# Nanobody edits against a Rieske domain-containing protein

The starting design was a 113-residue nanobody (VHH) that lay with all three CDR loops against a Rieske domain-containing protein from Cytophagales. All structures and binding effects described here were computed, and none was measured in the laboratory.

Target sequence: MMRKSLFFMLLLGACSSDLSDEAIAPASFPDEVINLNLPAYNDLRTKGWMYINNIGVRGVILYHVPNTQEYYAFERNCTFQPYEACSTVEVHSSGLFMIDPCCSSQFDFSGNPMSAPAVTPLRRYDIGKAGDNTIIITDNIF

Starting design: DVQLVESGGGLVQPGGSLRLSCAASESNFSLYSIAWYRQGPGEQRELVAVILNTDGTDYADSVKGRFTISRDNAKNMVYLLMSNLRPEDTAVYYCNRIKYGPWGQGTQVTVSS

Co-folded model of the target and the binder:
Amino acid sequence: MMRKSLFFMLLLGACSSDLSDEAIAPASFPDEVINLNLPAYNDLRTKGWMYINNIGVRGVILYHVPNTQEYYAFERNCTFQPYEACSTVEVHSSGLFMIDPCCSSQFDFSGNPMSAPAVTPLRRYDIGKAGDNTIIITDNIF
Amino acid sequence: DVQLVESGGGLVQPGGSLRLSCAASESNFSLYSIAWYRQGPGEQRELVAVILNTDGTDYADSVKGRFTISRDNAKNMVYLLMSNLRPEDTAVYYCNRIKYGPWGQGTQVTVSS
């Protein structure tokens, strides 16, 4: 949030929908190659999601879009107060949405906020494909 | 930033061969999967071949058995060896990191008698 003195509040006036969403640190990581047939990824098939904690700012939630061959990779750093040590998104125990337990913001599996206080979608990393059974999580933001 | 430069295109007769080169200036090139794409006249850009940072490869069905992708991480190079070229292989060829947005100028391959 932009912190404004009385004088600066007059200058900025905004706070407004335009404010900085770049609070989450940049992530740079090697391509994460995932062979969907390996036992390490069985949870993705059975639950529809899994954590990939060695990439991203605070880890990644890898999600299989039901009834498709599409996958989403969500950055786990919550978009509300992303600098707080606890601002880390997890899949709710119901399996139906993602939640930051620190601030109680909820996100659907398109990464869109479902409840306050977060108002910005989760960062998504782009996913490439190689052959029928290999996906690549890249550090390029979707 | 993309710092990838394509080269090695040219005019070739059907059945001929060309080797395309993809040069990277970034020292961390080995961290990334690199793909060759092509775009023919009036067509959408399509994936041709990919080489993973784990050295796995994959190819579009239309080029399997004719094209070979390889990499030399010490030289920051990726190559596409194209053999038994056909007129439908005529396109501008691009190399890029998988799912990276900025594109280079590409290199033209023209296959005609």
């Amino acid at each position: 949030m932009m912190r404004k003195s009385l004088f600066f509040m007059l200058l900025l006036g905004a706070c407004s929908s335009d404010l900085s969403d770049e609070a989450i640190a940049p992530a740079s990581f090697p391509d994460e190659v995932i062979n969907l047939n390996l036992p390490a990824y069985n949870d993705l098939r059975t639950k529809g999601w899994m954590y990939i904690n060695n990439i991203g700012v605070r880890g990644v939630i890898l999600y299989h879009v039901p009834n498709t061959q599409e996958y989403y990779a969500f950055e786990r750093n919550c978009t509300f107060q992303p600098y707080e040590a606890c601002s880390t998104v997890e899949v709710h125990s119901s399996g139906l949405f993602m939640i930051d337990p620190c601030c109680s913001s909820q996100f659907d599996f398109s990464g869109n906020p479902m409840s306050a206080p977060a108002v910005t979608p989760l960062r998504r990393y782009d996913i490439g494909k190689a052959g029928d059974n290999t996906i690549i999580i890249t550090d390029n933001i979707f | 930033d993309v710092q990838l430069v394509e080269s090695g295109g040219g005019l070739v007769q059907p059945g001929g061969s060309l080797r395309l080169s993809c040069a990277a200036s970034e020292s961390n090139f080995s961290l990334y999967s690199i793909a060759w794409y092509r775009q023919g006249p009036g067509e959408q850009r399509e994936l041709v071949a990919v080489i993973l940072n784990t050295d796995g490869t994959d190819y579009a069905d239309s080029v399997k058995g004719r094209f070979t992708i390889s990499r030399d991480n010490a030289k920051n190079m990726v190559y596409l060896l194209m053999s038994n070229l056909r007129p439908e292989d005529t396109a501008v060829y691009y190399c890029n990191r998988i799912k990276y947005g900025p594109w280079g100028q590409g290199t033209q391959v023209t296959v005609s008698s």

Residues are numbered sequentially along each chain, without an antibody numbering scheme. The binder's CDR1 ran alongside target P30 and D31, and CDR2 covered target V33, A130 and I136. In CDR3, binder R97 formed a salt bridge with target D139, while binder K99 lay across target D126, I127 and G128. Each trial edited the best binder so far, called the parent.

## The CDR1 and CDR3 loops

Trial 1 combined L31→I in CDR1 with I98→Q in CDR3. L31 had packed against target P30 and shared a backbone hydrogen bond with target D31, while I98 had grazed target G128 and T138. The predicted call was worse than the parent. No reliable pose emerged. Isoleucine's branching may have disturbed the backbone pairing, or polar glutamine may have suited its surroundings poorly.

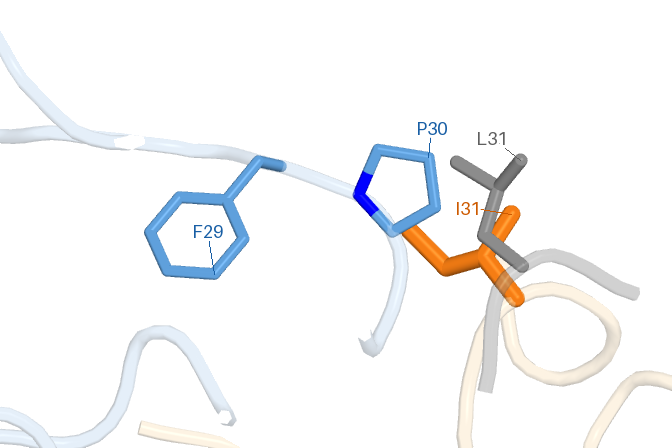
L31→I near target F29 and P30, with the old side chain gray, the new one orange and target residues blue. Each close-up shows one of several predicted models, with close polar atoms joined by dashes; the description keeps to bonds found in a majority of the models.

Trial 2 made Y32→R in CDR1 and K99→A in CDR3. Y32 had only brushed target D31 and D139; K99 had rested on target D126–G128, its backbone hydrogen-bonded to target N140. As far as predicted binding went, the pair was beneficial, and it was carried forward. R32 formed a salt bridge with target D139 and a hydrogen bond to the target F29 backbone. A99 kept most of the lysine's contacts, and binder I98 settled against target I136. The added charge pairing was a plausible cause, although neither edit was tested alone.

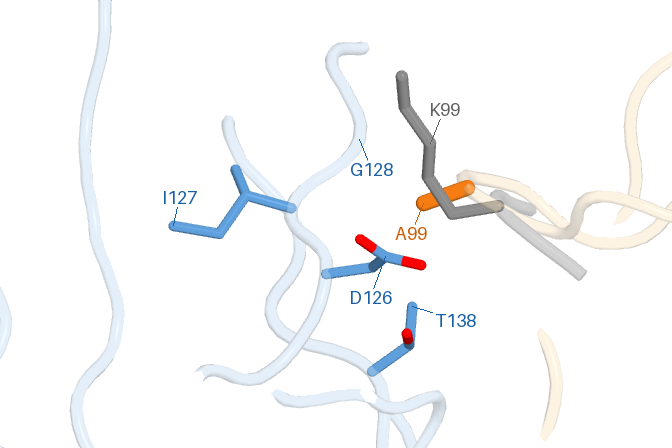
K99→A beside target D126, I127, G128 and T138.

## The CDR2 face

Trial 3 introduced L52→E and D58→G in CDR2, with Y100→M in CDR3. L52 had packed against target V33 and I136, D58 had hydrogen-bonded to the target G131 backbone, and Y100 had leaned on target N140. Predicted affinity was greatly diminished versus the parent. The variant could not be placed with confidence. A carboxylate on a nonpolar patch was one likely cost, but the other edits may have contributed.

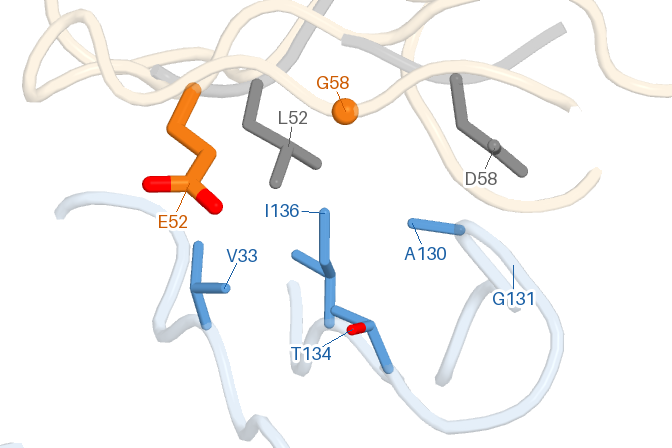
L52→E and D58→G near target V33, A130, G131 and I136.

Trial 4 paired N53→F with T54→V. N53 had hydrogen-bonded to the target D31 backbone, and T54 had lightly touched target V33. In silico, the variant's affinity declined sharply relative to the parent, and no dependable binding mode was found. Both edits removed polar groups, and phenylalanine's inability to supply a side-chain hydrogen bond may have mattered.

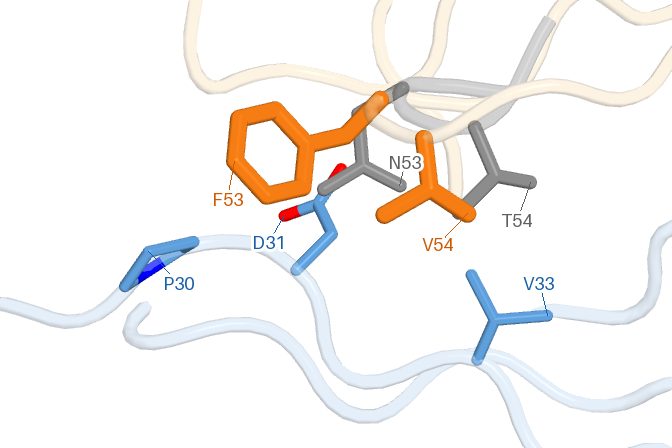
N53→F and T54→V near target P30, D31 and V33.

## The edges of the site and the loops between

Trial 5 made the single edit G101→R, at a CDR3 position that had lacked any stable target contact. With this edit, predicted binding improved, and the variant became the parent. R101 formed a salt bridge with target D126, while binder D58 lost its hydrogen bond to target G131. The long, positive side chain apparently reached an acidic partner that glycine could not, which outweighed the loss.

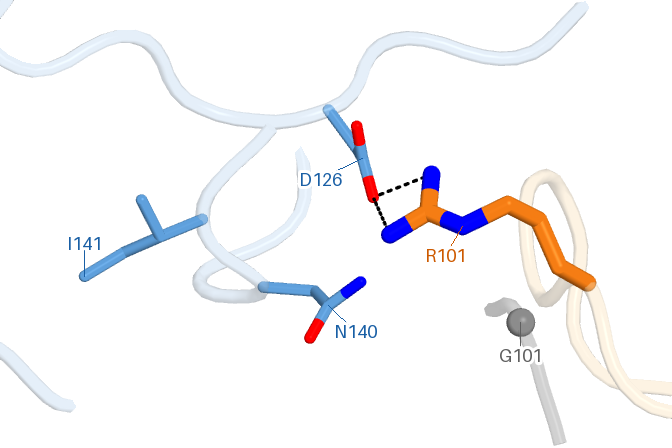
G101→R beside target D126, N140 and I141.

Trial 6 combined F29→L and L31→R in CDR1. Binder F29 had made no lasting target contact, whereas L31 had touched target P30 and paired with the target D31 backbone. The predicted affinity class was essentially unaltered, so the parent stayed. R31 preserved both interactions, packed against target F29 and hydrogen-bonded to target S28; L29 remained out of contact. The additions may have been too exposed to solvent to contribute much.

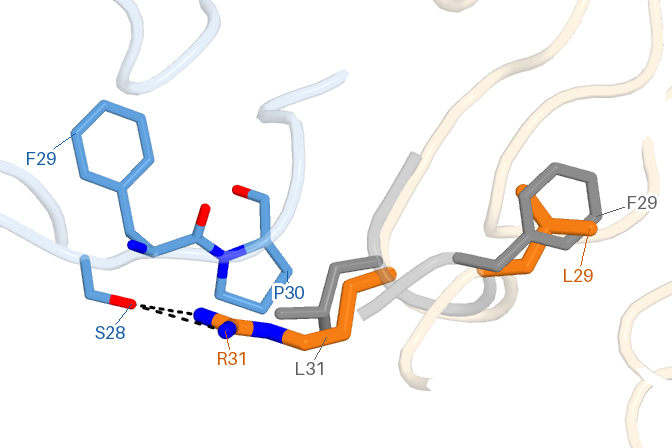
L31→R and F29→L, shown with target S28, F29 and P30.

Trial 7 made V50→I and N53→R in CDR2 and I98→V in CDR3. V50 had packed against target A130, N53 had bonded to the target D31 backbone, and I98 had contacted target G128 and I136. The computed call was no real difference, and the edits were dropped. I50 still met target A130, and R53 kept the hydrogen bond while packing against target P30 and D31. The shorter V98 lost target I136, but binder T54 and D58 regained contacts with target V33 and G131. Gains and losses may have cancelled.

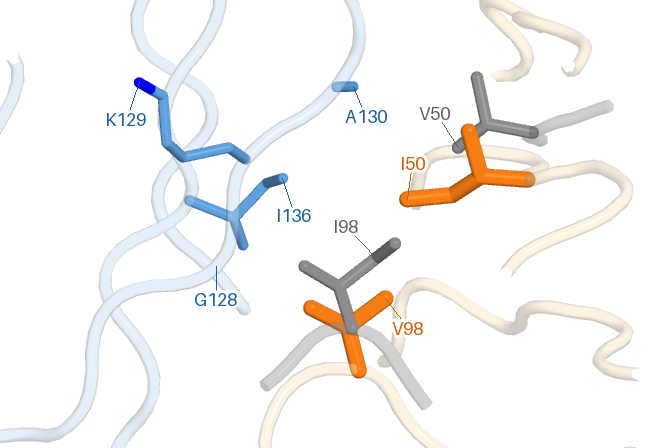
I98→V and V50→I beside target G128, K129, A130 and I136.

Trial 8 altered CDR3 with R97→L, A99→P and R101→K. In this parent, R97 had only skimmed target D31, T138 and D139, A99 had rested on target D126, and R101 had held its salt bridge to that aspartate. For predicted binding, the set was detrimental. P99 spread across target D126–G128, but neither L97 nor K101 held a contact. Lysine kept the charge without the bridge, perhaps because it lacks arginine's reach and broad hydrogen-bonding head.

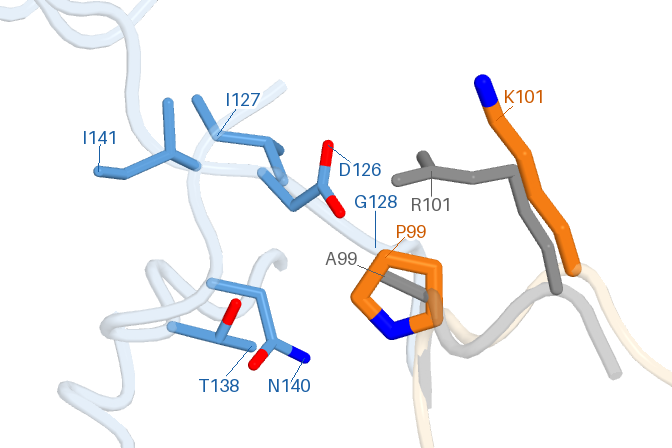
A99→P and R101→K near target D126, I127, G128 and N140.

Trial 9 applied R97→S and R101→F, replacing the arginine lying loosely by target D31 and D139 and the one bridged to target D126. Modelled affinity was severely diminished versus the parent. No trustworthy pose resulted. Stripping both positive charges from a loop facing aspartates probably weakened its attachment, though the share of each edit was unknown.

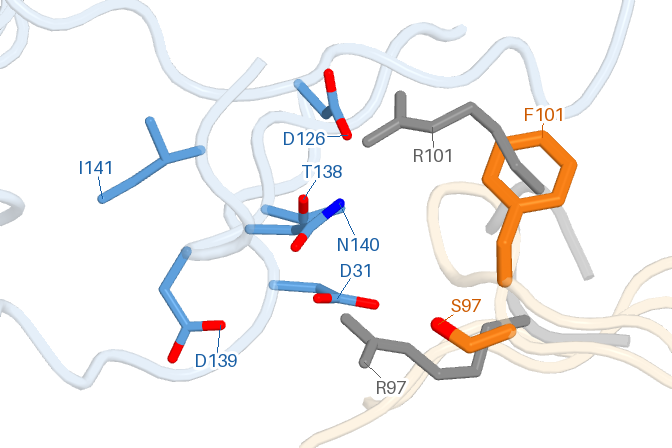
R97→S and R101→F near target D31, D126 and D139.

Trial 10 tested F29→L alone, at a binder position with no persistent target contact. In silico, affinity was about on par with the parent, which was kept. The leucine also stayed clear of the target, consistent with a position contributing little directly.

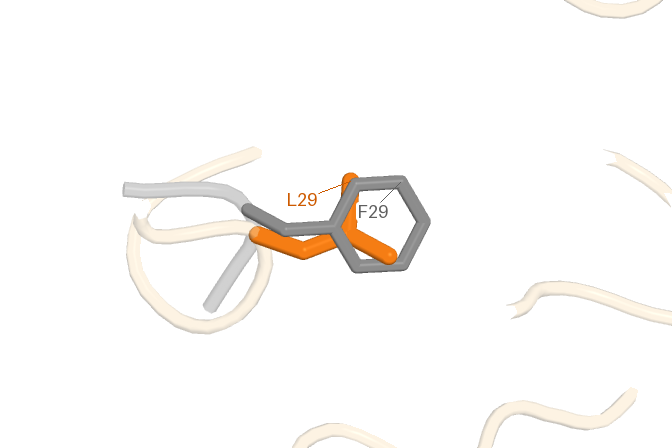
F29→L, with no target residue close enough to be drawn.

Trial 11 combined F29→L and L31→R with D55→G in CDR2. Of the old residues, only L31 had engaged the target, at P30 and the D31 backbone. With these edits, predicted binding improved, and all three were carried forward. R31 again added target S28 and F29, while L29 and G55 made no stable contacts. Because the CDR1 pair had been neutral in trial 6, D55→G appeared to make the difference in this background. The contacts did not explain why; less negative charge near an acidic surface, or a more relaxed loop, might have helped.

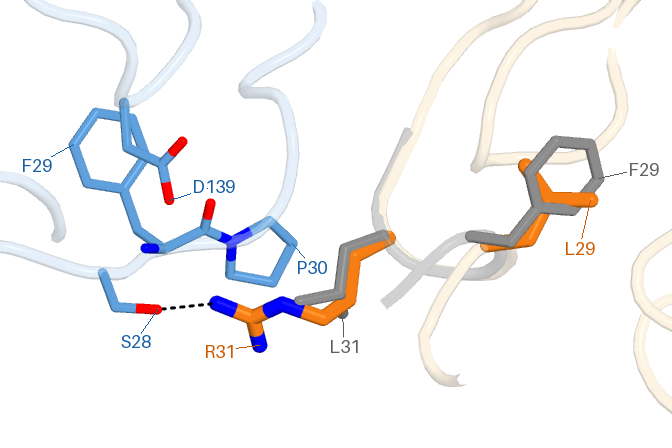
L31→R and F29→L, shown with target S28, F29, P30 and D139.

## The aspartate pair and its surroundings

Trial 12 made R32→S and R97→K. In the new parent, each arginine had formed salt bridges with target D31 and D139, and R32 had also bonded to the target F29 backbone. The predicted affinity class was heavily compromised. S32 merely brushed target D31, K97 held no contact, and binder I98 slipped off target A130. Loss of the charged network was the likely cause, and a lysine at 97 did not preserve it.

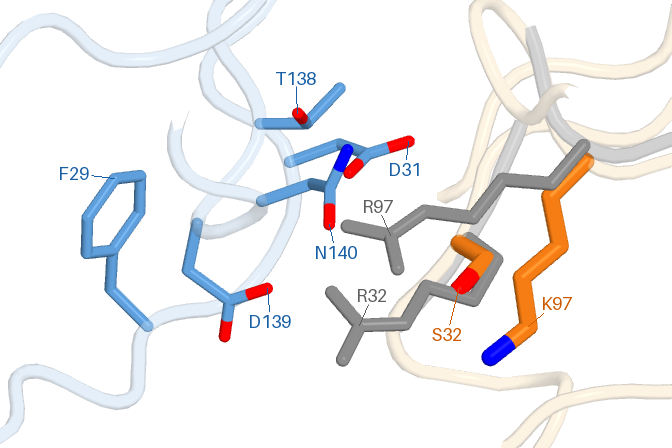
R32→S and R97→K beside target F29, D31 and D139.

Trial 13 paired S33→I in CDR1 with T54→Y in CDR2. The S33 backbone had hydrogen-bonded to target D31, and T54 had packed against target V33. The predicted call was far worse, with no convincing placement on the target. Both replacements were bulkier and may have crowded positions where small residues had allowed a close approach.

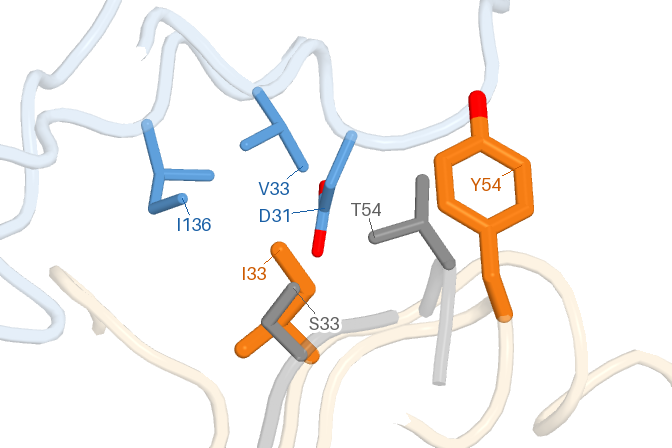
S33→I and T54→Y near target D31, V33 and I136.

Trial 14 made only L52→K, where the leucine had been in light contact with target V33, A130 and I136. As far as predicted binding went, the edit was detrimental. K52 packed against target V33 alone, and binder I98 lost target A130. Together with the glutamate of trial 3, this suggested that the nonpolar patch disfavored charge of either sign.

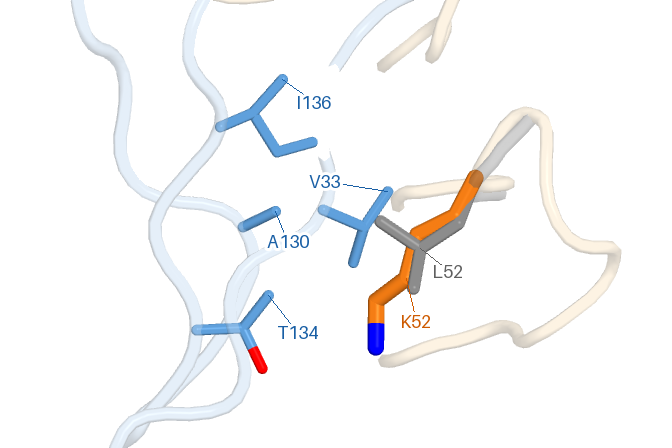
L52→K beside target V33, A130, T134 and I136.

Trial 15 combined R32→T with Y100→H. R32 had bridged target D31 and D139 and bonded to the target F29 backbone; Y100 had just reached target N140. Computed affinity was greatly diminished versus the parent. T32 only grazed target D31, while H100 behaved much like the tyrosine. Binder S33 and D58 gained hydrogen bonds to target D31 and G131, and binder I98 left target A130. The new neutral bonds seemingly could not replace the lost salt bridges.

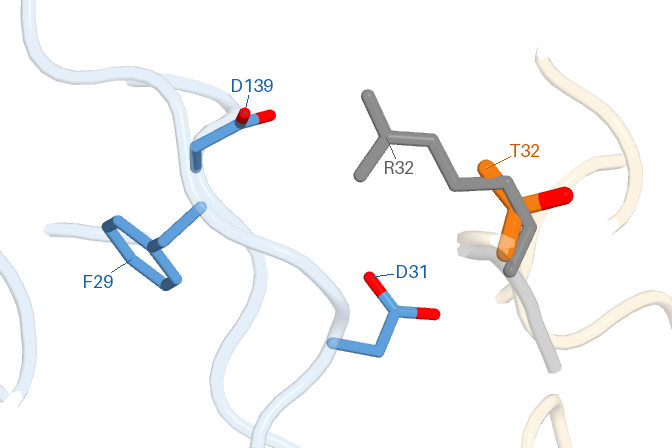
R32→T beside target F29, D31 and D139.

Trial 16 introduced R32→I, N53→Y and R97→W. The arginines had engaged target D31 and D139, and N53 the target D31 backbone. In silico, affinity declined steeply relative to the parent. I32 made scant contact, and Y53 packed against target P30 and D31 without the hydrogen bond. W97 hydrogen-bonded to target D31 and lay against target T138 and N140. The aromatic packing probably failed to compensate for leaving the aspartates without these positive partners.

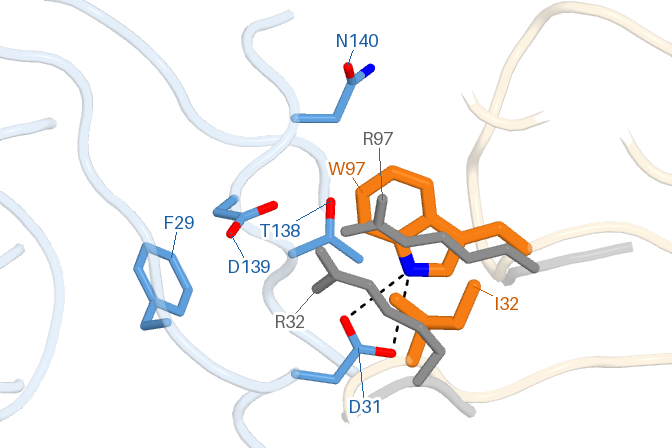
R97→W and R32→I near target D31, T138, D139 and N140.

Trial 17 placed phenylalanine at three positions: R32→F, L52→F and Y100→F. R32 had bridged target D31 and D139, L52 had skimmed target V33, A130 and I136, and Y100 had brushed target N140. With these edits, predicted binding weakened greatly. F52 packed more fully on the patch and reached target T134, but F32 and F100 made only slight contacts. Binder R31 took over bonds to target D139 and the target F29 backbone, apparently an inadequate substitute for R32. The effect of L52→F itself remained unresolved.

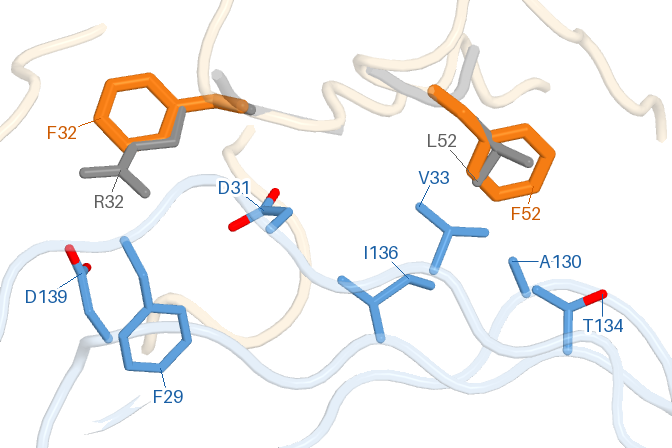
L52→F and R32→F near target D31, V33, A130, I136 and D139.

Trial 18 made the single edit R101→Y. The arginine had formed a salt bridge with target D126 and a hydrogen bond to the target I141 backbone. The predicted affinity class was compromised. Y101 lost both and only brushed target F142; elsewhere, binder S33 gained a bond to target D31 and binder I98 lost target A130. As in trial 5, the result pointed to the value of an arginine reaching target D126.

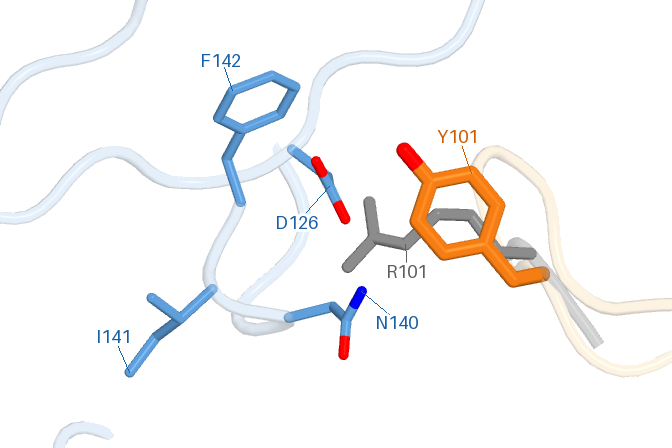
R101→Y beside target D126, N140, I141 and F142.

## The resulting interface

The best design overall came from trial 11 and carried F29→L, L31→R, Y32→R, D55→G, K99→A and G101→R. It was predicted to bind far better than the start, with moderate confidence in the modelled interface.

Final design: DVQLVESGGGLVQPGGSLRLSCAASESNLSRRSIAWYRQGPGEQRELVAVILNTGGTDYADSVKGRFTISRDNAKNMVYLLMSNLRPEDTAVYYCNRIAYRPWGQGTQVTVSS

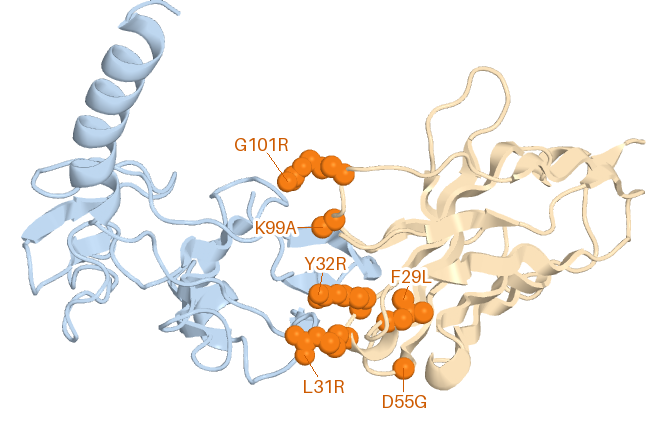
The whole final complex, with the target pale blue, the binder pale orange and side chains that differ from the start as orange spheres.

The predictions favored arginines facing the target's aspartates: binder R32 and R97 at target D31 and D139, and binder R101 at target D126. Only position 101 was tested in isolation, but every variant that removed one of these arginines fared worse, including those using lysine.

Around these charges, the models favored nonpolar side chains at binder 50, 52 and 98, over target V33, A130 and I136. Binder 31 and 33 supplied backbone hydrogen bonds to target D31, and binder 53 appeared to need a side chain able to bond to that residue's backbone, as asparagine and arginine did. Alanine sufficed at binder 99, and glycine was preferred to aspartate at binder 55. The predictions argued against charge at binder 52, against trading salt bridges for hydrophobic packing and, more tentatively, against bulk at binder 33 and 54.